# Mutating a minibinder against shikimate kinase

A phenylalanine, set in a helix among aliphatic and charged neighbours, is the landmark of this site on shikimate kinase from Lachnospiraceae. Facing it is a three-helix minibinder of 78 residues. All structures and binding outcomes here are computed, not measured.

Target: MQIYLIGFMGTGKTSTGEALSKLTGRELFDTDDLIVSQERKSITEIFKESGEEGFREIETGVFKKLSEKQGNSIISCGGGAPLREKNVSYMKKNGTVVRLTATAETVYDRVKGDTLRPLLQAKDPLERIKTLMNQREEAYSAAADITVETDDKTPEEVAAIICESLTK

Starting binder: PSKEELKELLERLKEVNEEVEKALAEGVNVKEAFKKANKVLKEADDARELIIEAGLRKEYEEVAKQAKENILVYYKFH

Structure prediction before any mutation:
């Protein structure tokens, strides 16, 4: 019974995953790290050599392998993973899909401190982020078994909510 | 390939990098811009040793770094 964390960039998947790992004693894996370890190549090298399509097939292969394991790990998923129905199918085979959400304003505040210069040069960066989030809404909603809003909560509070939902 | 042809390849990489950055900011033709830029990046990387032999290491490293940073931005949002 794996726990799969999904959500748009900036919704706190990493910090929630760490808090949930500490709370439950479950081991935490990040699918990007698993891809890099398997391929012995960085994300940028994989995109350069194989394109987006090649990267997504490698990613699906990682979810297939995860679906074949018995365990109770926490899996932090790349933001694009739930856009492929096959990936979601693998997640649900042996786990519960937990979606983290945040407002577009919260996402903007979290990412504007990063080196995301092209996106921040948009005429209206917040509106650009809202558009991207809206484009993902249907896929994330369809994938989720549980949805947790993160805007006004610490990672520890979010992790506790996740645990309570899973034990009931 | 001559030194001038290698310089033209690096200038082309710089141009497609800027096209990607504009596409990311505007949200229009992002995938097409990225496919085009990735193809030019691969051409430059395949010629890497020749570029270095021609004395163009610094130029190559600058434009290749920009291309890789653009890939990471694209990946985070797509």
């Amino acid at each position: 019974m794996q726990i799969y964390l999904i959500g748009f960039m900036g919704t706190g998947k990493t910090s929630t995953g760490e808090a949930l790992s500490k709370l439950t004693g479950r081991e935490l894996f990040d699918t990007d790290d698993l891809i890099v370890s398997q391929e012995r190549k960085s994300i940028t090298e994989i995109f350069k050599e194989s394109g987006e399509e090649g990267f997504r097939e490698i990613e699906t292969g990682v979810f297939k392998k995860l679906s074949e394991k018995q365990g109770n790990s926490i899996i932090s998923c790349g933001g694009g993973a739930p856009l492929r129905e096959k990936n979601v199918s693998y997640m649900k085979k042996n786990g519960t899909v937990v979606r983290l959400t945040a407002t577009a304003e919260t996402v903007y505040d979290r990412v504007k401190g990063d080196t995301l210069r092209p996106l921040l040069q948009a005429k209206d960066p917040l509106e650009r982020i809202k558009t991207l989030m809206n484009q993902r809404e249907e896929a994330y909603s369809a994938a989720a078994d549980i949805t947790v809003e993160t805007d006004d909560k610490t990672p520890e509070e979010v992790a506790a909510i996740i645990c309570e939902s899973l034990t009931k | 390939p001559s030194k001038e042809e290698l310089k033209e390849l690096l200038e082309r990489l710089k141009e497609v990098n800027e096209e990607v950055e504009k596409a990311l900011a505007e949200g229009v033709n992002v995938k097409e811009a990225f496919k085009k830029a990735n193809k030019v990046l691969k051409e430059a990387d395949d010629a890497r040793e020749l570029i270095i032999e021609a004395g163009l290491r610094k130029e190559y490293e600058e434009v290749a770094k920009q291309a890789k940073e653009n890939i990471l931005v694209y990946y985070k949002f797509h």

That landmark is target Phe47, initially contacted by binder Ile71, Tyr74 and Tyr75. Each candidate mutates the parent sequence, meaning the best binder so far, and is judged against it.

## p.Lys68Pro/p.Leu72Phe/p.Phe77Leu

Q: Binder Lys68 and Leu72 touch target Thr44, while Phe77 sits among target Phe8, Met9 and several leucines. Can all three change?

A: The combination is predicted to be severely damaging, and no reliable pose emerges. Proline may disrupt the third helix, though its effect is not isolated.

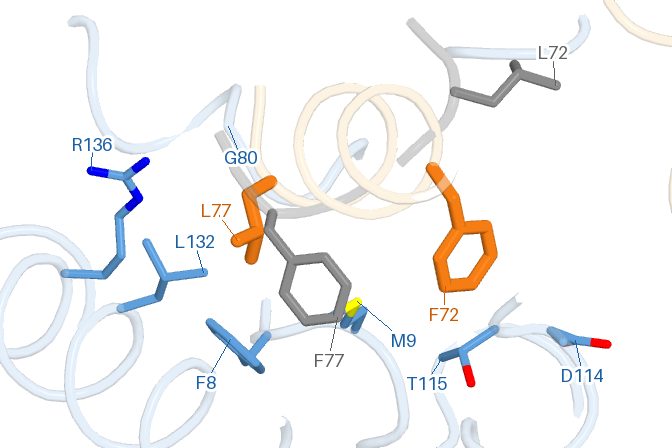
Binder p.Phe77Leu/p.Leu72Phe with target Phe8, Met9 and Leu132, showing old side chains in gray, new ones in orange and target residues in blue. In every panel, a dashed line is a polar contact in that particular model; the discussion ignores those that don't recur across predictions.

## p.Ala25Val/p.Gly27Gln

Q: Binder Ala25 rests on target Ala122, and loop residue Gly27 grazes target Arg128. What does added bulk do?

A: This candidate underperforms in silico. Val25 adds target Pro118 and Gln27 reaches target Leu132, while the backbone hydrogen bond to Arg128 shifts from binder Leu24 to Val25. These contacts leave the decline unexplained.

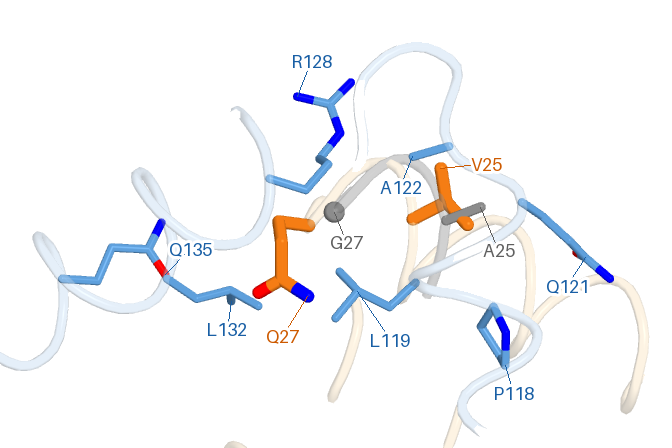
Binder p.Ala25Val/p.Gly27Gln with target Pro118, Ala122, Arg128 and Leu132.

## p.Lys31Tyr/p.Leu72His/p.Lys76Val

Q: Binder Lys31 pairs with target Glu52, Leu72 touches target Thr44, and Lys76 lies against target Met9. Are they replaceable?

A: Far weaker binding is predicted, with no dependable placement of the binder. Losing the lysines' charge and reach may contribute.

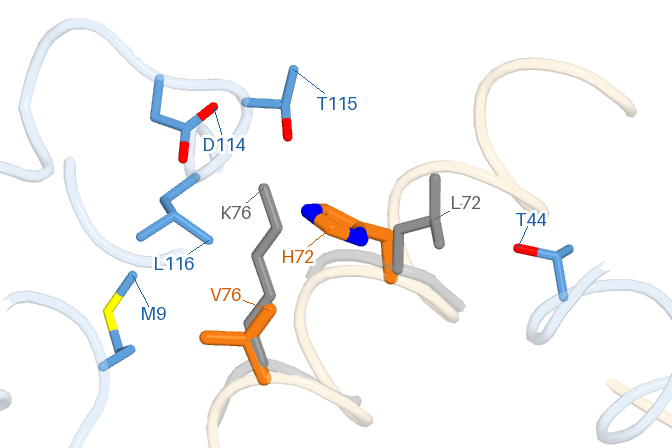
Binder p.Lys76Val/p.Leu72His with target Met9 and Thr44.

## p.Gln66Arg/p.Lys68Glu

Q: Binder Gln66 has no steady partner, and Lys68 touches target Thr44. How does rearranging charge here fare?

A: It is predicted to be advantageous, and this candidate becomes the parent sequence. Glu68 keeps Thr44 and forms a salt bridge with target Lys48, perhaps offsetting the like charges of Arg66 and target Arg117.

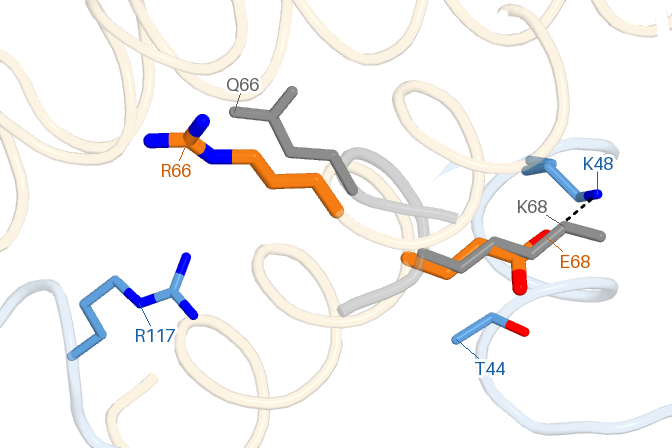
Binder p.Lys68Glu/p.Gln66Arg with target Thr44, Lys48 and Arg117.

## p.Ala25Asp/p.His78Asn

Q: Binder Ala25 touches target Gln121 and Ala122, while His78 makes backbone hydrogen bonds with target Arg56 and Arg136. What about aspartate and asparagine?

A: The candidate is predicted to bind more weakly. Asp25 gains a backbone bond to target Arg128 but leaves Gln121, and Asn78 keeps only Arg56. Either loss could matter.

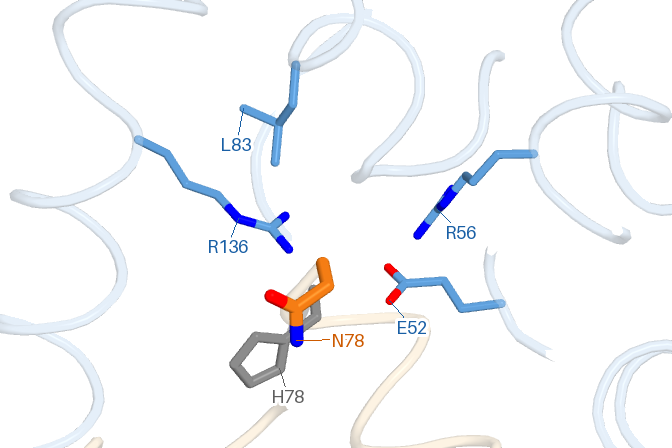
Binder p.His78Asn with target Arg56 and Arg136.

## p.Gly27Gln/p.Tyr75Arg/p.Lys76Gln

Q: Binder Tyr75 hydrogen-bonds to target Asp32 amid Ile43, Phe47, Phe55 and Arg56. Binder Gly27 skims target Arg128, and Lys76 touches target Met9. What follows from changing all three?

A: Predicted binding weakens sharply. Arg75 forms salt bridges with target Asp32 and Glu59 but sits near positive Arg56. Gln76 almost leaves Met9, and Gln27 meets target Leu132. The pocket may prefer a neutral ring, despite its acids.

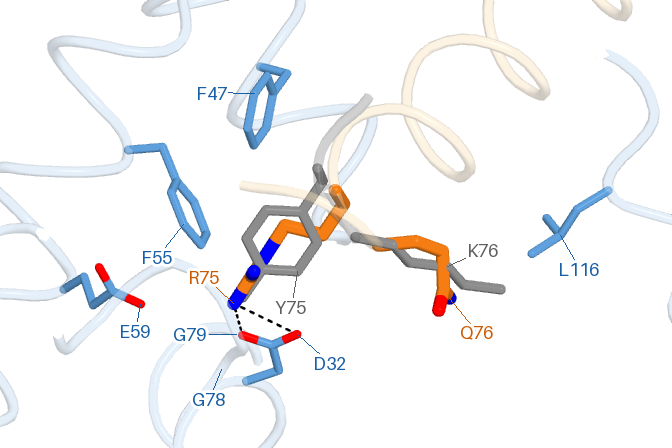
Binder p.Tyr75Arg/p.Lys76Gln with target Asp32, Phe47, Phe55 and Glu59.

## p.Glu68Val/p.Tyr74Phe

Q: Binder Glu68 pairs with target Lys48, and Tyr74 touches target Phe47 and hydrogen-bonds to Glu52. Can nonpolar side chains substitute?

A: This pair underperforms badly in silico, yielding no trustworthy pose. Neither replacement can make the original polar bond, a plausible cause.

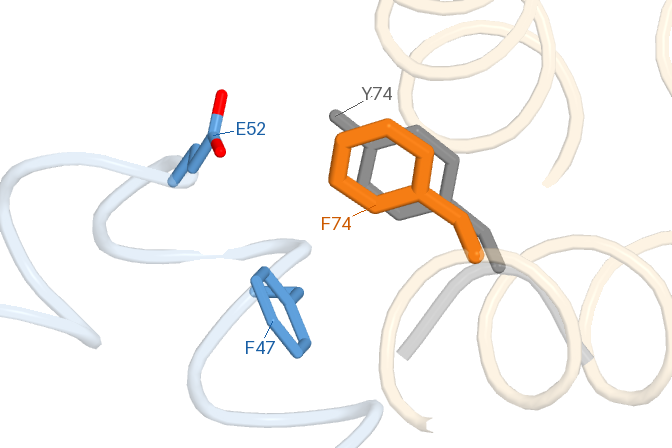
Binder p.Tyr74Phe with target Phe47 and Glu52.

## p.Ile71Glu/p.Phe77Ile

Q: Binder Ile71 covers target Thr44 and Phe47, and Phe77 occupies the hydrophobic patch around target Met9. How do glutamate and isoleucine compare?

A: They are predicted to be highly damaging. Glu71 loses Phe47, and Ile77 loses target Phe8 and Leu116. Reduced hydrophobic packing is a likely reason.

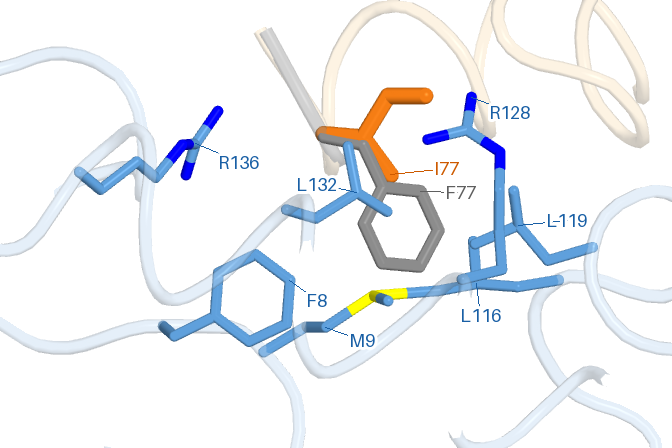
Binder p.Phe77Ile with target Phe8, Met9, Leu116 and Leu132.

## p.Leu24Val/p.Glu68Ser/p.Lys76Trp

Q: Binder Leu24 touches target Pro118, Glu68 pairs with target Lys48, and Lys76 meets target Met9. What does resizing them do?

A: The result is predicted to bind much more weakly. Val24 keeps its contacts and Trp76 adds target Thr115, but Ser68 loses the salt bridge. That loss, or the uncharged bulk at 76, may be responsible.

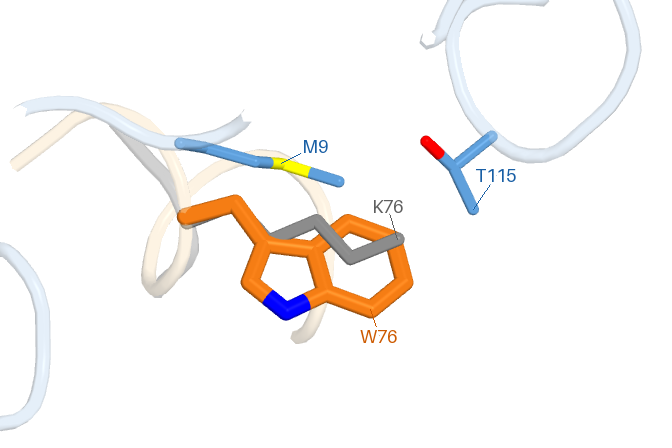
Binder p.Lys76Trp with target Met9 and Thr115.

## p.Glu68Ser/p.His78Asp

Q: Binder Glu68 contacts target Thr44 and Lys48, and His78 bonds with target Arg56 and Arg136. Will serine and aspartate serve?

A: They underperform by a wide margin in silico. The Lys48 salt bridge and the Arg56 bond disappear, and Asp78 lies near target Glu52, which probably repels it.

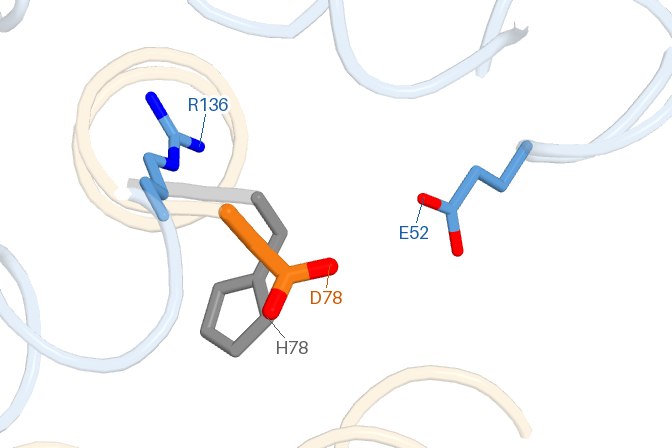
Binder p.His78Asp with target Glu52 and Arg136.

## p.Leu9Lys/p.Asn38Ile/p.Val73Tyr

Q: Binder Leu9 has no steady target contact, Asn38 hydrogen-bonds to the backbone of target Phe47, and Val73 now only brushes target Thr115. How does this trio fare?

A: It is predicted to bind far more tightly and becomes the parent sequence. Ile38 packs against Phe47, Tyr73 covers target Leu116, Pro118 and Leu119, and Lys9 stays off the interface. Added hydrophobic contact plausibly outweighs the salt bridges lost at binder Lys31 and Glu68, although no single mutation can be credited.

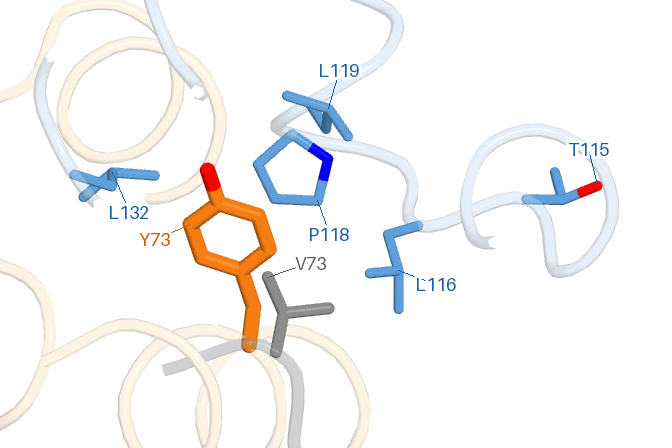
Binder p.Val73Tyr with target Leu116, Pro118 and Leu119.

## p.Phe34Gln/p.Glu68Lys

Q: Binder Phe34 lies against target Phe47 and Glu52, and Glu68 now hydrogen-bonds to target Thr44. What if the ring goes and the lysine returns?

A: This candidate outperforms in silico and takes over as the parent sequence. Gln34 makes only glancing contact, Lys68 rests on Thr44, and binder Ile38 gains target Lys48. The contacts do not clearly explain the improvement.

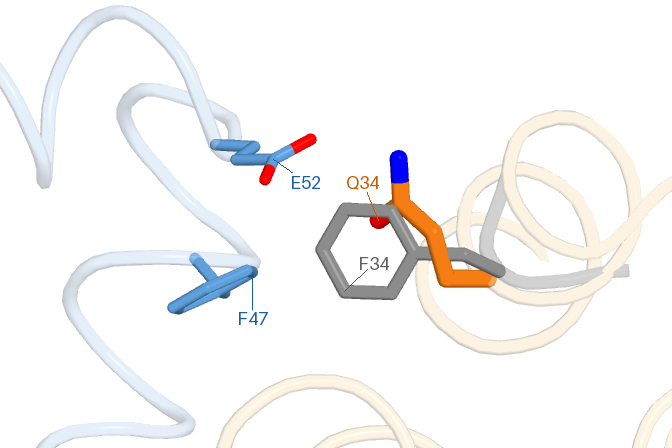
Binder p.Phe34Gln with target Phe47 and Glu52.

## p.Lys7Arg/p.Lys76Arg

Q: Binder Lys7 has no steady partner, while Lys76 touches target Met9. Does arginine make a difference?

A: The swaps are predicted to be tolerated, with little change, so the parent sequence stays. Arg76 keeps Met9 and adds a backbone bond to target Arg136. A long, positive side chain seems to suit this position.

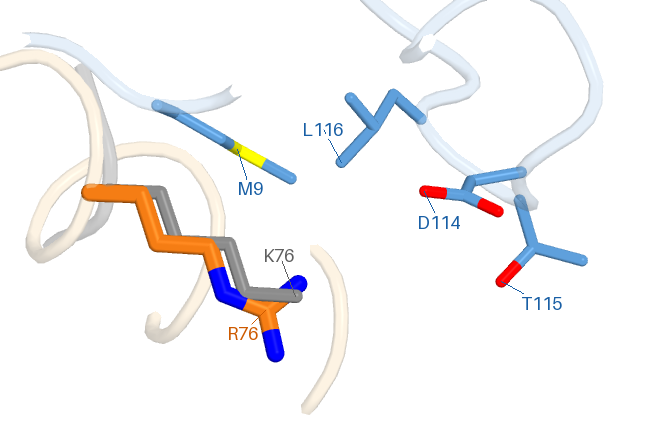
Binder p.Lys76Arg with target Met9 and Leu116.

## p.Lys68Asp/p.Leu72Asn/p.Phe77Met

Q: Binder Lys68 touches target Thr44, Leu72 spans target Ile43 and Thr44, and Phe77 meets target Phe8, Met9 and Leu132. What happens when all are exchanged?

A: Weaker binding is predicted. Asp68 hydrogen-bonds to Thr44 and Met77 keeps the same partners, but Asn72 loses Ile43 and scarcely reaches Thr44. Thinner packing there may be the cost.

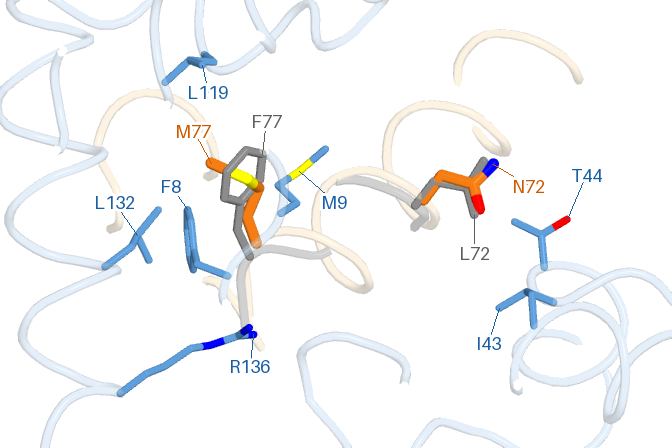
Binder p.Phe77Met/p.Leu72Asn with target Phe8, Met9, Ile43 and Thr44.

## p.Ala25Trp/p.Leu72Asn/p.Phe77Met

Q: Binder Ala25 touches target Pro118 and Gln121, with a backbone bond to Arg128. How does tryptophan fare there, alongside the same replacements of Leu72 and Phe77?

A: The combination is predicted to be damaging. Trp25 hydrogen-bonds to Gln121 and the Pro118 backbone but loses Arg128, and Asn72 again loses target Ile43. The mutations shared with the previous candidate are reasonable suspects.

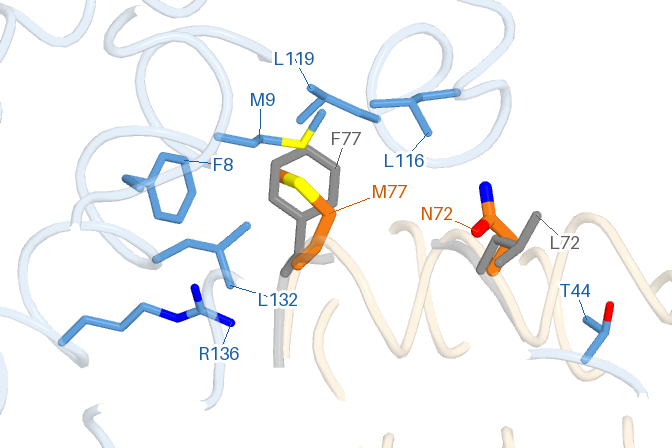
Binder p.Phe77Met/p.Leu72Asn with target Phe8, Met9, Thr44 and Leu132.

## p.Ala25Ile/p.Leu41Thr/p.Tyr74Asn

Q: Binder Ala25 contacts target Pro118, Gln121 and Arg128, Leu41 touches target Lys48, and Tyr74 bonds to target Glu52. What do these substitutions bring?

A: Predicted binding falls steeply. Thr41 keeps Lys48, Ile25 trades Gln121 and Arg128 for target Ala122, and Asn74 has no steady contact. As with phenylalanine at 74, the missing tyrosine hydroxyl may matter.

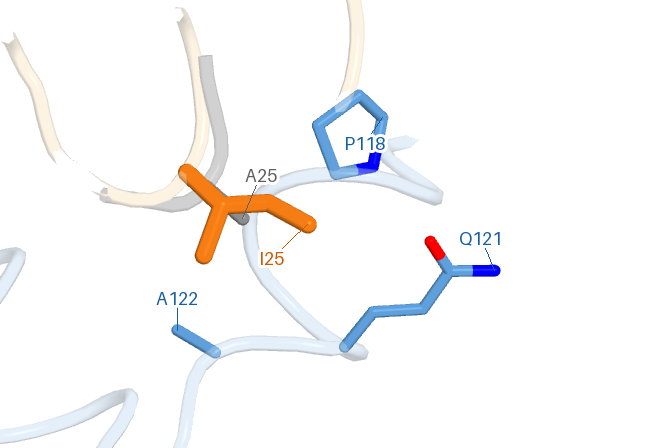
Binder p.Ala25Ile with target Pro118, Gln121 and Ala122.

## The resulting binder

The best design carries p.Leu9Lys/p.Phe34Gln/p.Asn38Ile/p.Gln66Arg/p.Val73Tyr, with Lys68 restored. It far outperforms the start in silico, and its interface is modelled with confidence.

Final binder: PSKEELKEKLERLKEVNEEVEKALAEGVNVKEAQKKAIKVLKEADDARELIIEAGLRKEYEEVAKRAKENILYYYKFH

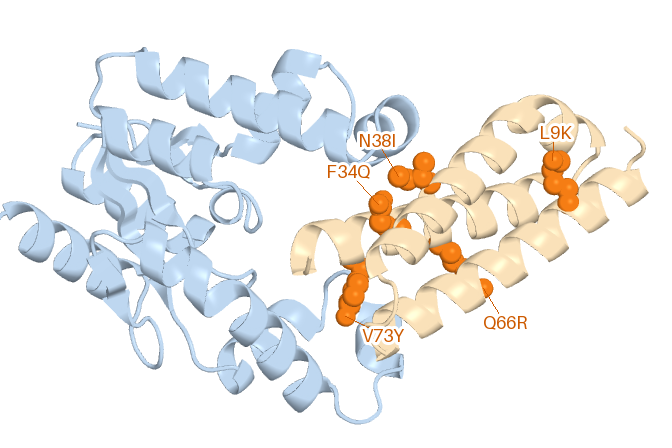
The whole final complex, with the target in pale blue, the binder in pale orange and side chains that differ from the start as orange spheres.

## What this target wants

The predictions favor hydrophobic coverage, mainly from the binder's third helix. Binder Ile38 and Ile71 cover target Phe47, Leu72 meets Ile43 and Thr44, Tyr73 covers Pro118 and Leu119, and Phe77 sits against Phe8, Met9 and Leu132. Binder Tyr74 and Tyr75 combine packing with hydrogen bonds to target Glu52 and Asp32, respectively. At the edges, binder Glu21 and Glu69 pair with target Arg117, and binder Asp45 with target Lys48.

The models also favor a small residue at binder position 25, lysine or glutamate at 68, lysine or arginine at 76, and histidine at 78. They disfavor candidates that put polar residues at 71 or 72, replace the rings at 74, 75 or 77, or introduce proline into the third helix. Because the mutations always come in groups, each of these preferences remains an inference.